# Substitutions in a minibinder against a photolyase/cryptochrome domain protein

The starting design is a 66-residue, three-helix minibinder. Its target is a photolyase/cryptochrome alpha/beta domain-containing protein from Chloroflexineae. All structures and binding outcomes here are computational estimates, and none has been measured.

Target sequence: MSGGIVWLHGDSLSPTDPALVANPTAPAVFVFDEPFLATAQLSFKRLFFLYECALEAIAGRVGSIRRGVVVDEVRAFAAEHQALTVHVTASVAPRFREYVAALRAGGLQVMIYEPPAFVMWRGEPPRRFSAFWRRVAAEALQAGNSAPSLPATEEE

Starting binder sequence: MKLKFKPSMTGDDLIEMLEANGVTEEDQKEAFRLLLDYYQNQGKTPKNPVELRKAFVETVEEMMDQ

This is the structural model for those sequences.
Amino acid sequence: MSGGIVWLHGDSLSPTDPALVANPTAPAVFVFDEPFLATAQLSFKRLFFLYECALEAIAGRVGSIRRGVVVDEVRAFAAEHQALTVHVTASVAPRFREYVAALRAGGLQVMIYEPPAFVMWRGEPPRRFSAFWRRVAAEALQAGNSAPSLPATEEE
Amino acid sequence: MKLKFKPSMTGDDLIEMLEANGVTEEDQKEAFRLLLDYYQNQGKTPKNPVELRKAFVETVEEMMDQ
């Protein structure tokens, strides 16, 4: 039933990623996006934390953590596992859509999963997002817990 | 260069130790790139965070020696 690989990215890098959960035996790949990182100027501490998150996300399955051009590395990983399907959780980043289009143009089926919604109380003021954002960006990630999907602060 | 790694060290502990030994953030990033290439070329991943941190320290030691 489940086949293919899981593509993990910084906007959904946790063991609870919907694509991972839906495909418990699929090999998984995370790619440090070198062209993006060349301009993003992330700190070493942030880069190392992302590696640790990726290790946690792929724990207990066949996995690979790579650096390079995302489309090329995902395509190569799929070929290594004789997979024709890439399972991936959606990101709001514009380059995500470009990468999905490129993977599809190369002949891969791309199954896109919805990220878990943040817990949003009906009628809650936007102020809670600002406080949450500042804590996650500055301190909460340091605590070592799985972070929720954060489309704006991760690699991607 | 010889660095004192302890399995109980966090990432913050490692960074503090590296900076105290003159390993700049640019050196840290270069060693990190080398470590990524090593694992990618071997088709491996570290088994756990302790192994990752130990391997990173070893990469820094090797890089700083040449």

Binder helix 2 supplies most of the interface. Its Phe32 lies against target Phe32, Phe44, Leu47, Phe48 and Tyr51. On one side, binder Glu25 and Lys29 hydrogen-bond to the target backbone; on the other, binder Leu36, Asp37 and Gln40 gather around target Arg67. Helix 1 meets target Phe44 and Lys45, while helix 3 and the loop before it cover target Phe48, Tyr51, Glu52 and Leu55.

Substitutions always refer to the binder. Each mutant is built on and compared with the running best, initially the starting design.

## Q40Y/P46W

Binder Gln40 touches target Arg66 and hydrogen-bonds to Glu73 and the Arg67 backbone. The binder's loop residue Pro46 rests on target Tyr51 and Leu55. Predicted affinity falls. The tryptophan keeps proline's partners, but the tyrosine makes no lasting contact, so the lost hydrogen bonds are a plausible cause.

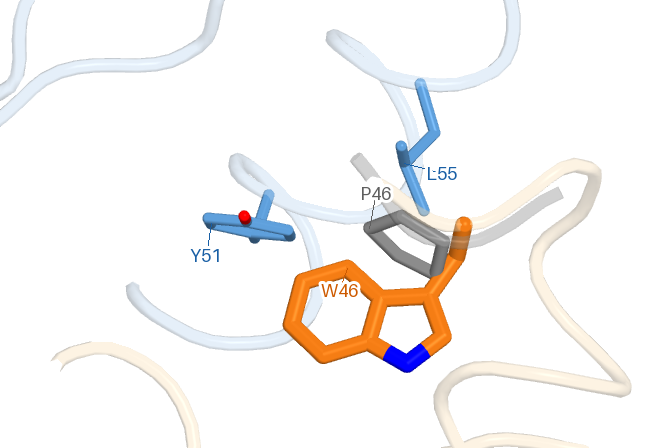
P46W beside target Tyr51 and Leu55, with the old side chain gray, the new one orange and target residues blue. Here and below, any dashes link polar atoms that lie close in one sampled model; the text follows the consensus of the predictions, so the two can differ.

## E25Y/D37E/F56Y

Binder Glu25 hydrogen-bonds to the target's Phe44 backbone, Asp37 forms a salt bridge with target Arg67, and Phe56 in helix 3 covers target Phe44 and Phe48. The predicted loss is large. Binder Tyr25 bonds to the target's Leu42 backbone, which binder Lys29 releases, while Tyr56 keeps both aromatic partners. Binder Glu37 hardly touches the arginine, suggesting that a salt bridge depends on length as well as charge.

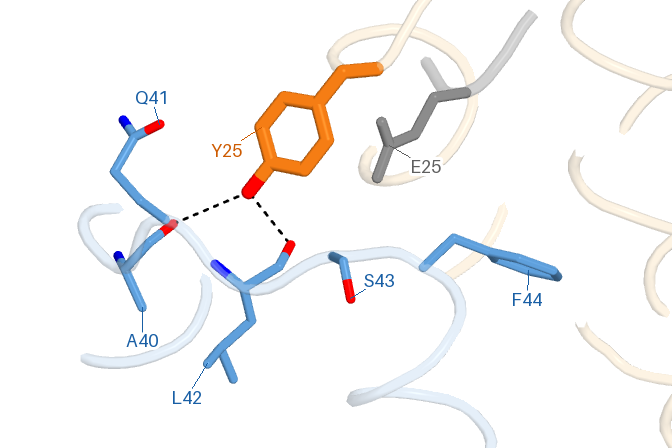
E25Y near target Leu42, Ser43 and Phe44.

## D27E/Q28M/G43K

In helix 2, binder Gln28 lies against target Phe44; its neighbor Asp27 and the loop's Gly43 have no steady partner. Predicted binding is improved, and this becomes the running best. Binder Met28 keeps the Phe44 contact, Glu25 adds one, and Thr45 gains a hydrogen bond to the target's Gly63 backbone. Nonpolar methionine may suit an aromatic ring better than an amide does, though the other substitutions could help without touching the target.

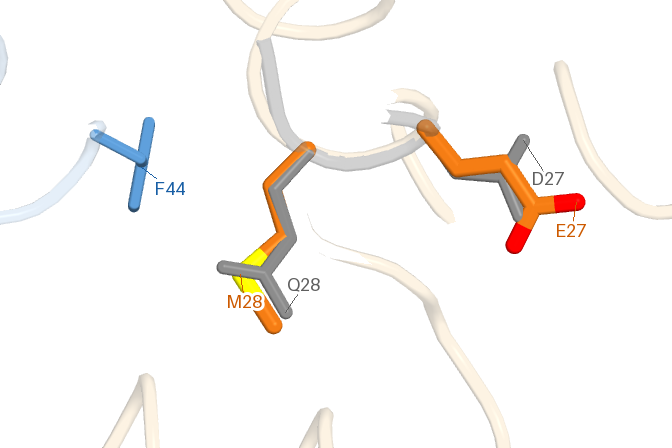
Q28M and D27E with target Phe44.

## N48Q/R53K/F56L

The binder's loop residue Asn48 grazes target Leu55. Binder Arg53 touches target Phe48 and pairs with Glu52, and binder Phe56 covers target Phe44 and Phe48. Predicted affinity falls sharply. The glutamine remains peripheral, the lysine loses the salt bridge, and the leucine meets the same rings with a smaller side chain. Either helix 3 substitution could be responsible.

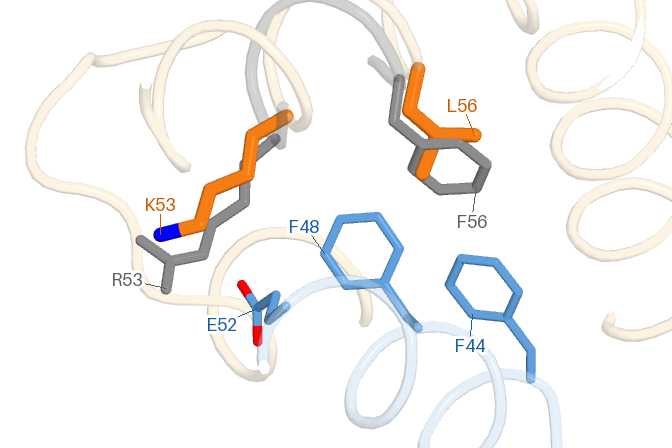
F56L and R53K with target Phe44, Phe48 and Glu52.

## T45S/N48D/P49A

Binder Thr45 bonds to the target's Gly63 backbone. Binder Asn48 and Pro49 brush target Leu55, the proline also brushing Glu52. By the model, this mutant is less likely to bind. Serine preserves the hydrogen bond and the other two remain marginal, so the contacts do not explain the result.

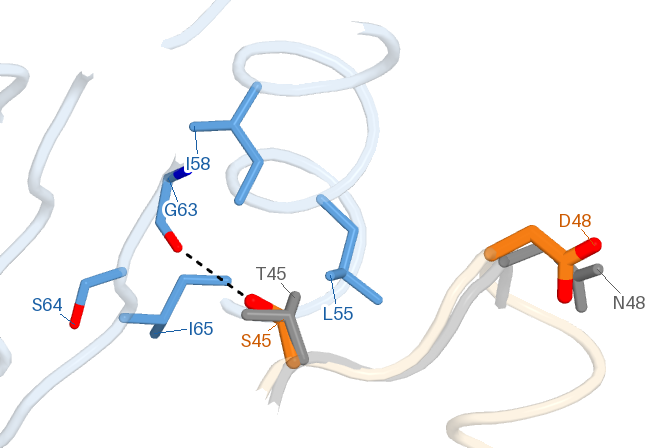
T45S and N48D near target Leu55, Ile58 and Gly63.

## L52F/R53Y

In helix 3, binder Leu52 contacts target Phe48, Tyr51 and Leu55, and binder Arg53 contacts target Phe48 and Glu52. Predicted affinity rises, and both substitutions are carried forward. The phenylalanine keeps leucine's partners, while the tyrosine lies against Phe48 and replaces the Glu52 salt bridge with a hydrogen bond. Binder Ile15 now reaches target Phe48 too. Fuller burial of this patch may outweigh the lost bridge from binder Asp12 to target Lys45.

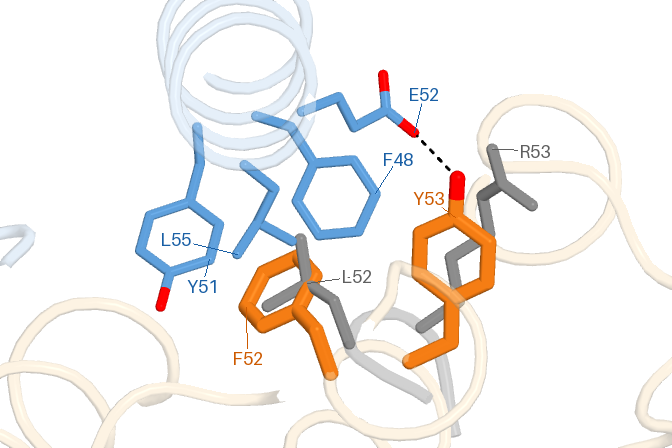
L52F and R53Y with target Phe48, Tyr51, Glu52 and Leu55.

## L36I/N48Q/F52E

Binder Leu36 touches target Phe32, Tyr51 and Arg67. Binder Asn48 skims target Leu55, and Phe52 covers target Phe48, Tyr51 and Leu55. The result is a predicted loss. The isoleucine trades Tyr51 for Arg66, and the glutamine stays at the edge. The glutamate hydrogen-bonds to Tyr51 but leaves Phe48; one bond probably cannot repay placing a charge in this nonpolar patch.

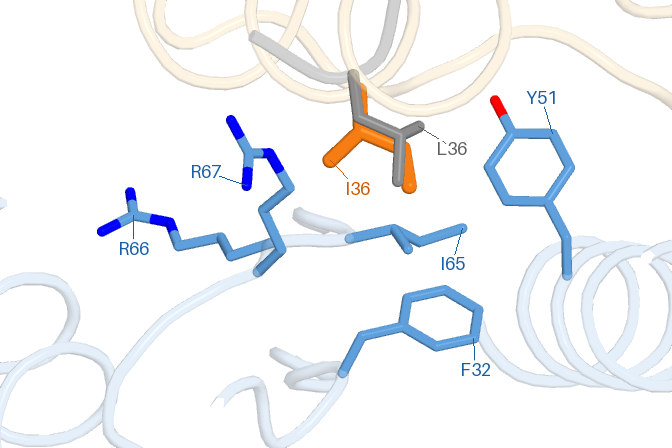
L36I among target Phe32, Tyr51, Arg66 and Arg67.

## F32A/F52D

Binder Phe32 sits against target Phe32, Phe44, Leu47 and Tyr51, and binder Phe52 against target Phe48, Tyr51 and Leu55. Predicted binding is greatly reduced. The alanine only grazes Phe44, and the aspartate retains just Tyr51, with a hydrogen bond. Removing both rings likely hollows out the center of the interface.

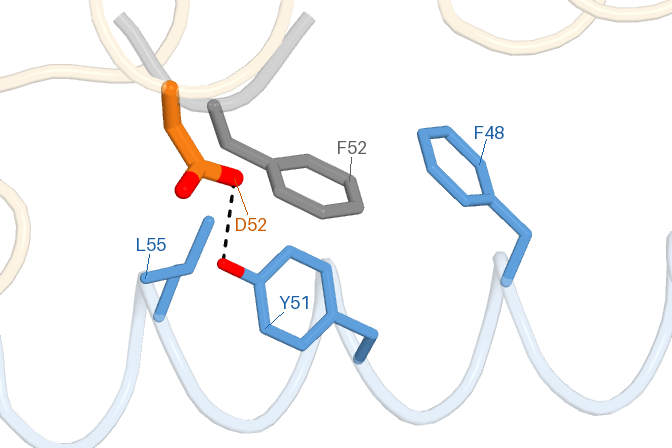
F52D beside target Phe48, Tyr51 and Leu55.

## K6D/Y53R

Binder Lys6, in a loop, has no steady target contact, while Tyr53 touches target Phe48 and hydrogen-bonds to Glu52. Predicted affinity falls. The arginine keeps Phe48 and restores the salt bridge to Glu52. Tyrosine's packing may be worth more than that charge pair, but its effect is not separated from K6D.

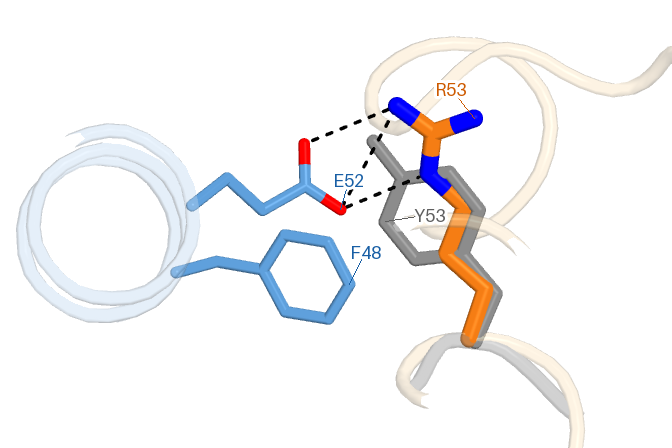
Y53R with target Phe48 and Glu52, the old binder overlaid on the new pose.

## M28F/Q40D/F52V

Binder Met28 touches target Phe44, Gln40 bonds to target Arg67 and Glu73, and Phe52 spans target Phe48, Tyr51 and Leu55. A large predicted loss follows. The new phenylalanine keeps Phe44, but the aspartate loses both hydrogen bonds and the valine reaches only Tyr51. Weakening two regions at once, with an acid near target Glu73, may account for it.

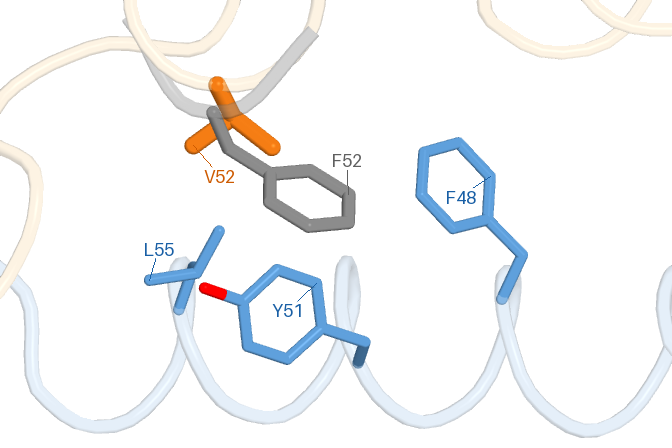
F52V beside target Phe48, Tyr51 and Leu55.

## I15V/E25Q/P46I

In helix 1, binder Ile15 contacts target Phe44, Lys45 and Phe48. Binder Glu25 holds target Phe44, and Pro46 meets target Tyr51 and Leu55. Predicted binding is reduced. The isoleucine keeps proline's partners, but the shorter valine misses Phe48, and the glutamine keeps only the backbone bond to Phe44. Thinner packing around these rings is a likely cause.

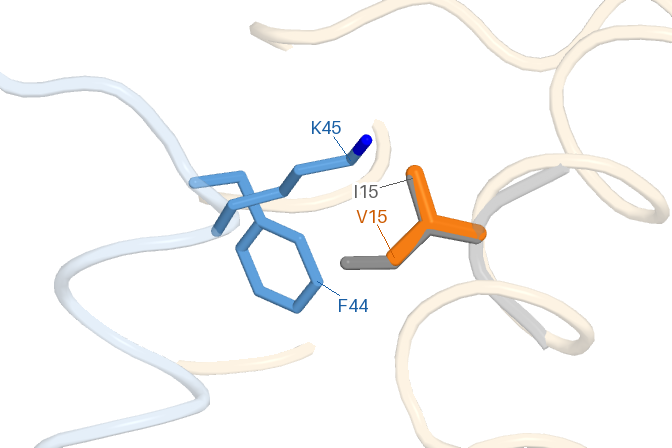
I15V with target Phe44 and Lys45, the old binder overlaid on the new pose.

## T45Y/P46F/F56E

Binder Thr45 bonds to target Gly63, Pro46 rests on target Tyr51 and Leu55, and Phe56 covers target Phe44 and Phe48. The mutant is far less likely to bind, by the model. It cannot be placed reliably, so its contacts are unknown. A charge facing two phenyl rings could be costly, as could a crowded loop.

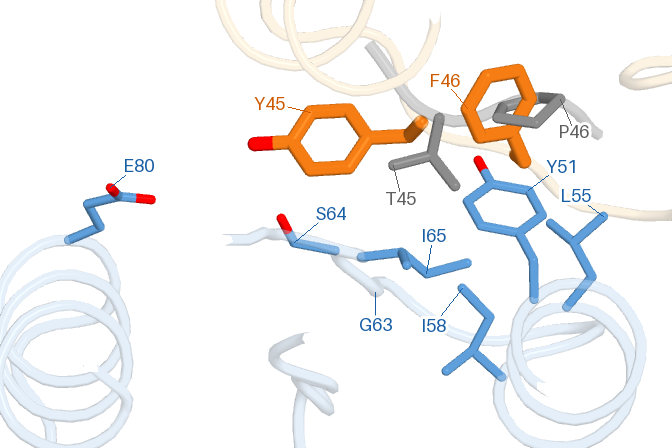
T45Y and P46F near target Tyr51, Leu55 and Gly63, the mutant overlaid on the earlier design's pose.

## F32V/D37L

Binder Phe32 fills the target's central aromatic patch, and binder Asp37 pairs with target Arg67. Predicted affinity drops steeply, and no dependable arrangement of the complex emerges. On chemical grounds, valine cannot fill a ring's space and leucine cannot form a salt bridge, so helix 2 may lose two anchors.

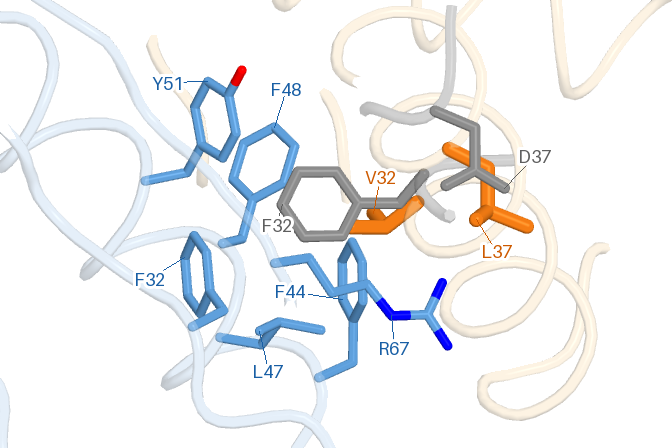
F32V and D37L with target Phe32, Phe44, Tyr51 and Arg67.

## K6D/L35F/F52A

Binder Lys6 and helix 2's Leu35 have no steady target partners, whereas binder Phe52 covers target Phe48, Tyr51 and Leu55. This gives a predicted gain and a new running best. Binder Phe35 and Ala52 both touch target Tyr51, binder Leu14 reaches target Phe48, and Asp6 stays out of contact. Binder Gln40 loses its bond to target Arg67. The new ring may compensate for the one removed, with alanine making room, although no mutant tests this pairing alone.

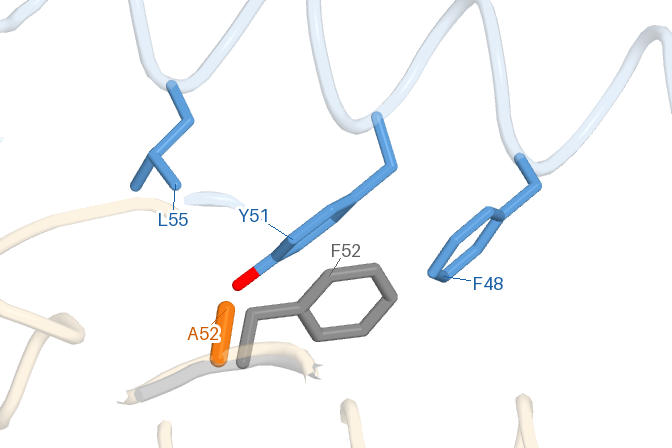
F52A beside target Phe48, Tyr51 and Leu55.

## E19F/L36F/Q40E

In helix 1, binder Glu19 grazes target Lys45. Binder Leu36 contacts target Phe32, Tyr51 and Arg67, and Gln40 bonds to target Glu73. Predicted binding is much reduced. Binder Phe19 finds no partner and Phe36 adds target Ile65 and Arg66, but binder Glu40 sits near the negative Glu73. Repulsion, along with losing the bond to target Gly63, may outweigh the added packing.

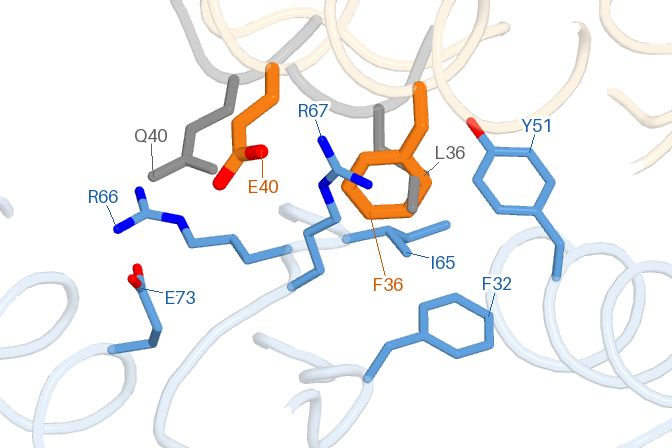
L36F and Q40E among target Phe32, Ile65, Arg66, Arg67 and Glu73.

## E25M/M28I/Y53W

Binder Glu25 and Met28 both touch target Phe44, the glutamate also bonding to its backbone. Binder Tyr53 engages target Phe48 and Glu52. Predicted affinity falls a long way. The isoleucine keeps Phe44 and the tryptophan adds target Tyr51, but binder Met25 and Lys29 no longer hydrogen-bond to the target backbone. Losing those bonds plausibly loosens this end of helix 2.

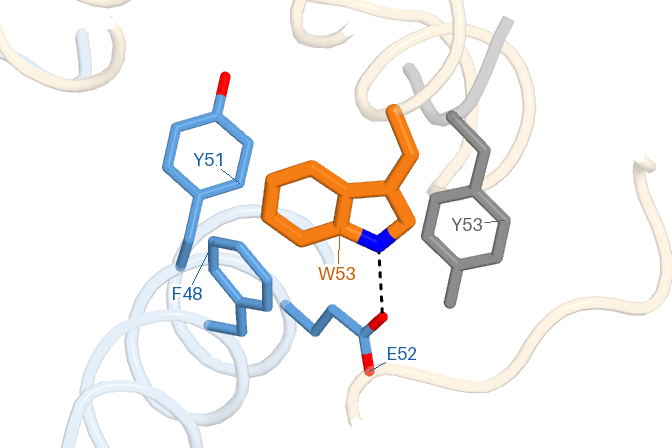
Y53W with target Phe48, Tyr51 and Glu52.

## Q40K/K43M/Y53R

In the running best, binder Gln40 bonds to target Glu73, Lys43 pairs with target Glu80, and Tyr53 engages target Phe48 and Glu52. Predicted binding is essentially unchanged. The new lysine bridges to Glu73 but lies near the target's positive Arg66. The methionine touches Glu80 without a charge pair, and the arginine bridges to Glu52. Gains and losses may cancel, and the running best is retained.

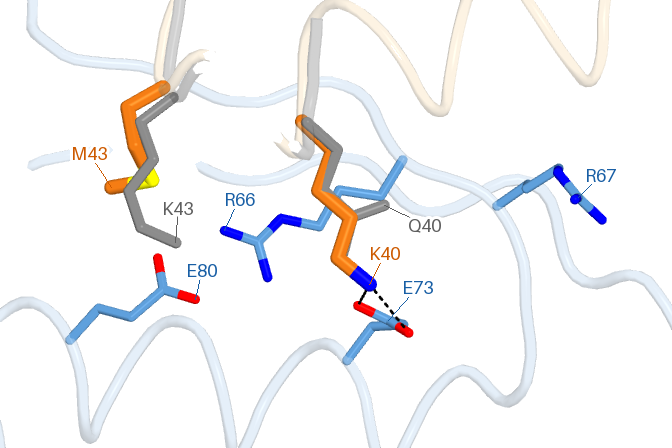
Q40K and K43M with target Arg66, Arg67, Glu73 and Glu80.

## M28Q/E30K/A52Y

Binder Met28 touches target Phe44, Glu30 in helix 2 has no steady partner, and Ala52 meets target Tyr51. The outcome is a predicted loss. The glutamine keeps Phe44, and the tyrosine adds target Phe48, Glu52 and Leu55, yet binder Leu14 and Ile15 both leave Phe48. With binder Phe35 present, another ring may disturb the packing; the more polar glutamine could also contribute.

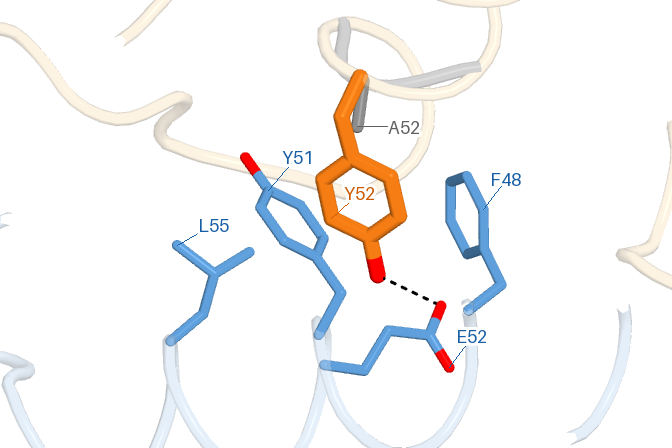
A52Y with target Phe48, Tyr51, Glu52 and Leu55, the old binder overlaid on the new pose.

## The final design and what the target wants

The overall best is the design produced by K6D/L35F/F52A. Relative to the start it carries K6D/D27E/Q28M/L35F/G43K/L52A/R53Y, and its predicted binding is greatly improved, with a confidently modelled interface.

Final binder sequence: MKLKFDPSMTGDDLIEMLEANGVTEEEMKEAFRLFLDYYQNQKKTPKNPVEAYKAFVETVEEMMDQ

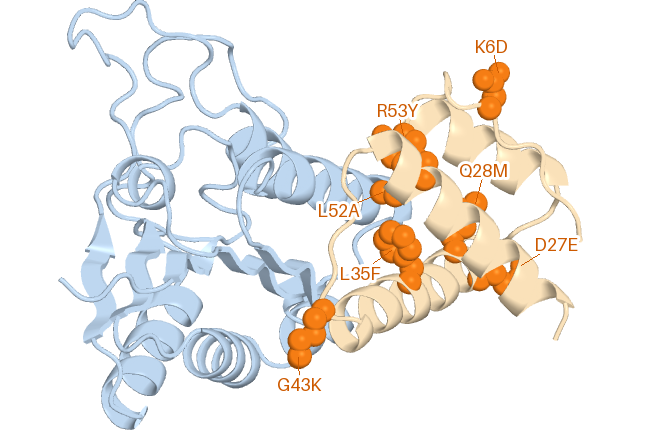
The final complex, with the target pale blue, the binder pale orange and side chains that differ from the start as orange spheres.

The predictions favor nonpolar cover over target Phe44, Phe48 and Tyr51. On the binder, that means phenylalanines at 32, 35 and 56, supported by Leu14, Ile15, Met28 and Leu36, with Tyr53 both packing and hydrogen-bonding. Binder position 52 appears to depend on its neighbors: phenylalanine suits it alongside Leu35, and alanine alongside Phe35.

Around this center, the predictions favor specific polar contacts. Binder Glu25 and Lys29 hold the target backbone at Phe44 and Leu42, binder Asp37 pairs with target Arg67, and binder position 40 offers a hydrogen-bond donor to target Glu73.

They disfavor acids at binder positions 40, 52 and 56, smaller side chains at 32, and added bulk that costs hydrogen bonds. Because every mutant combines substitutions, these preferences are inferences, firmest where several mutants agree.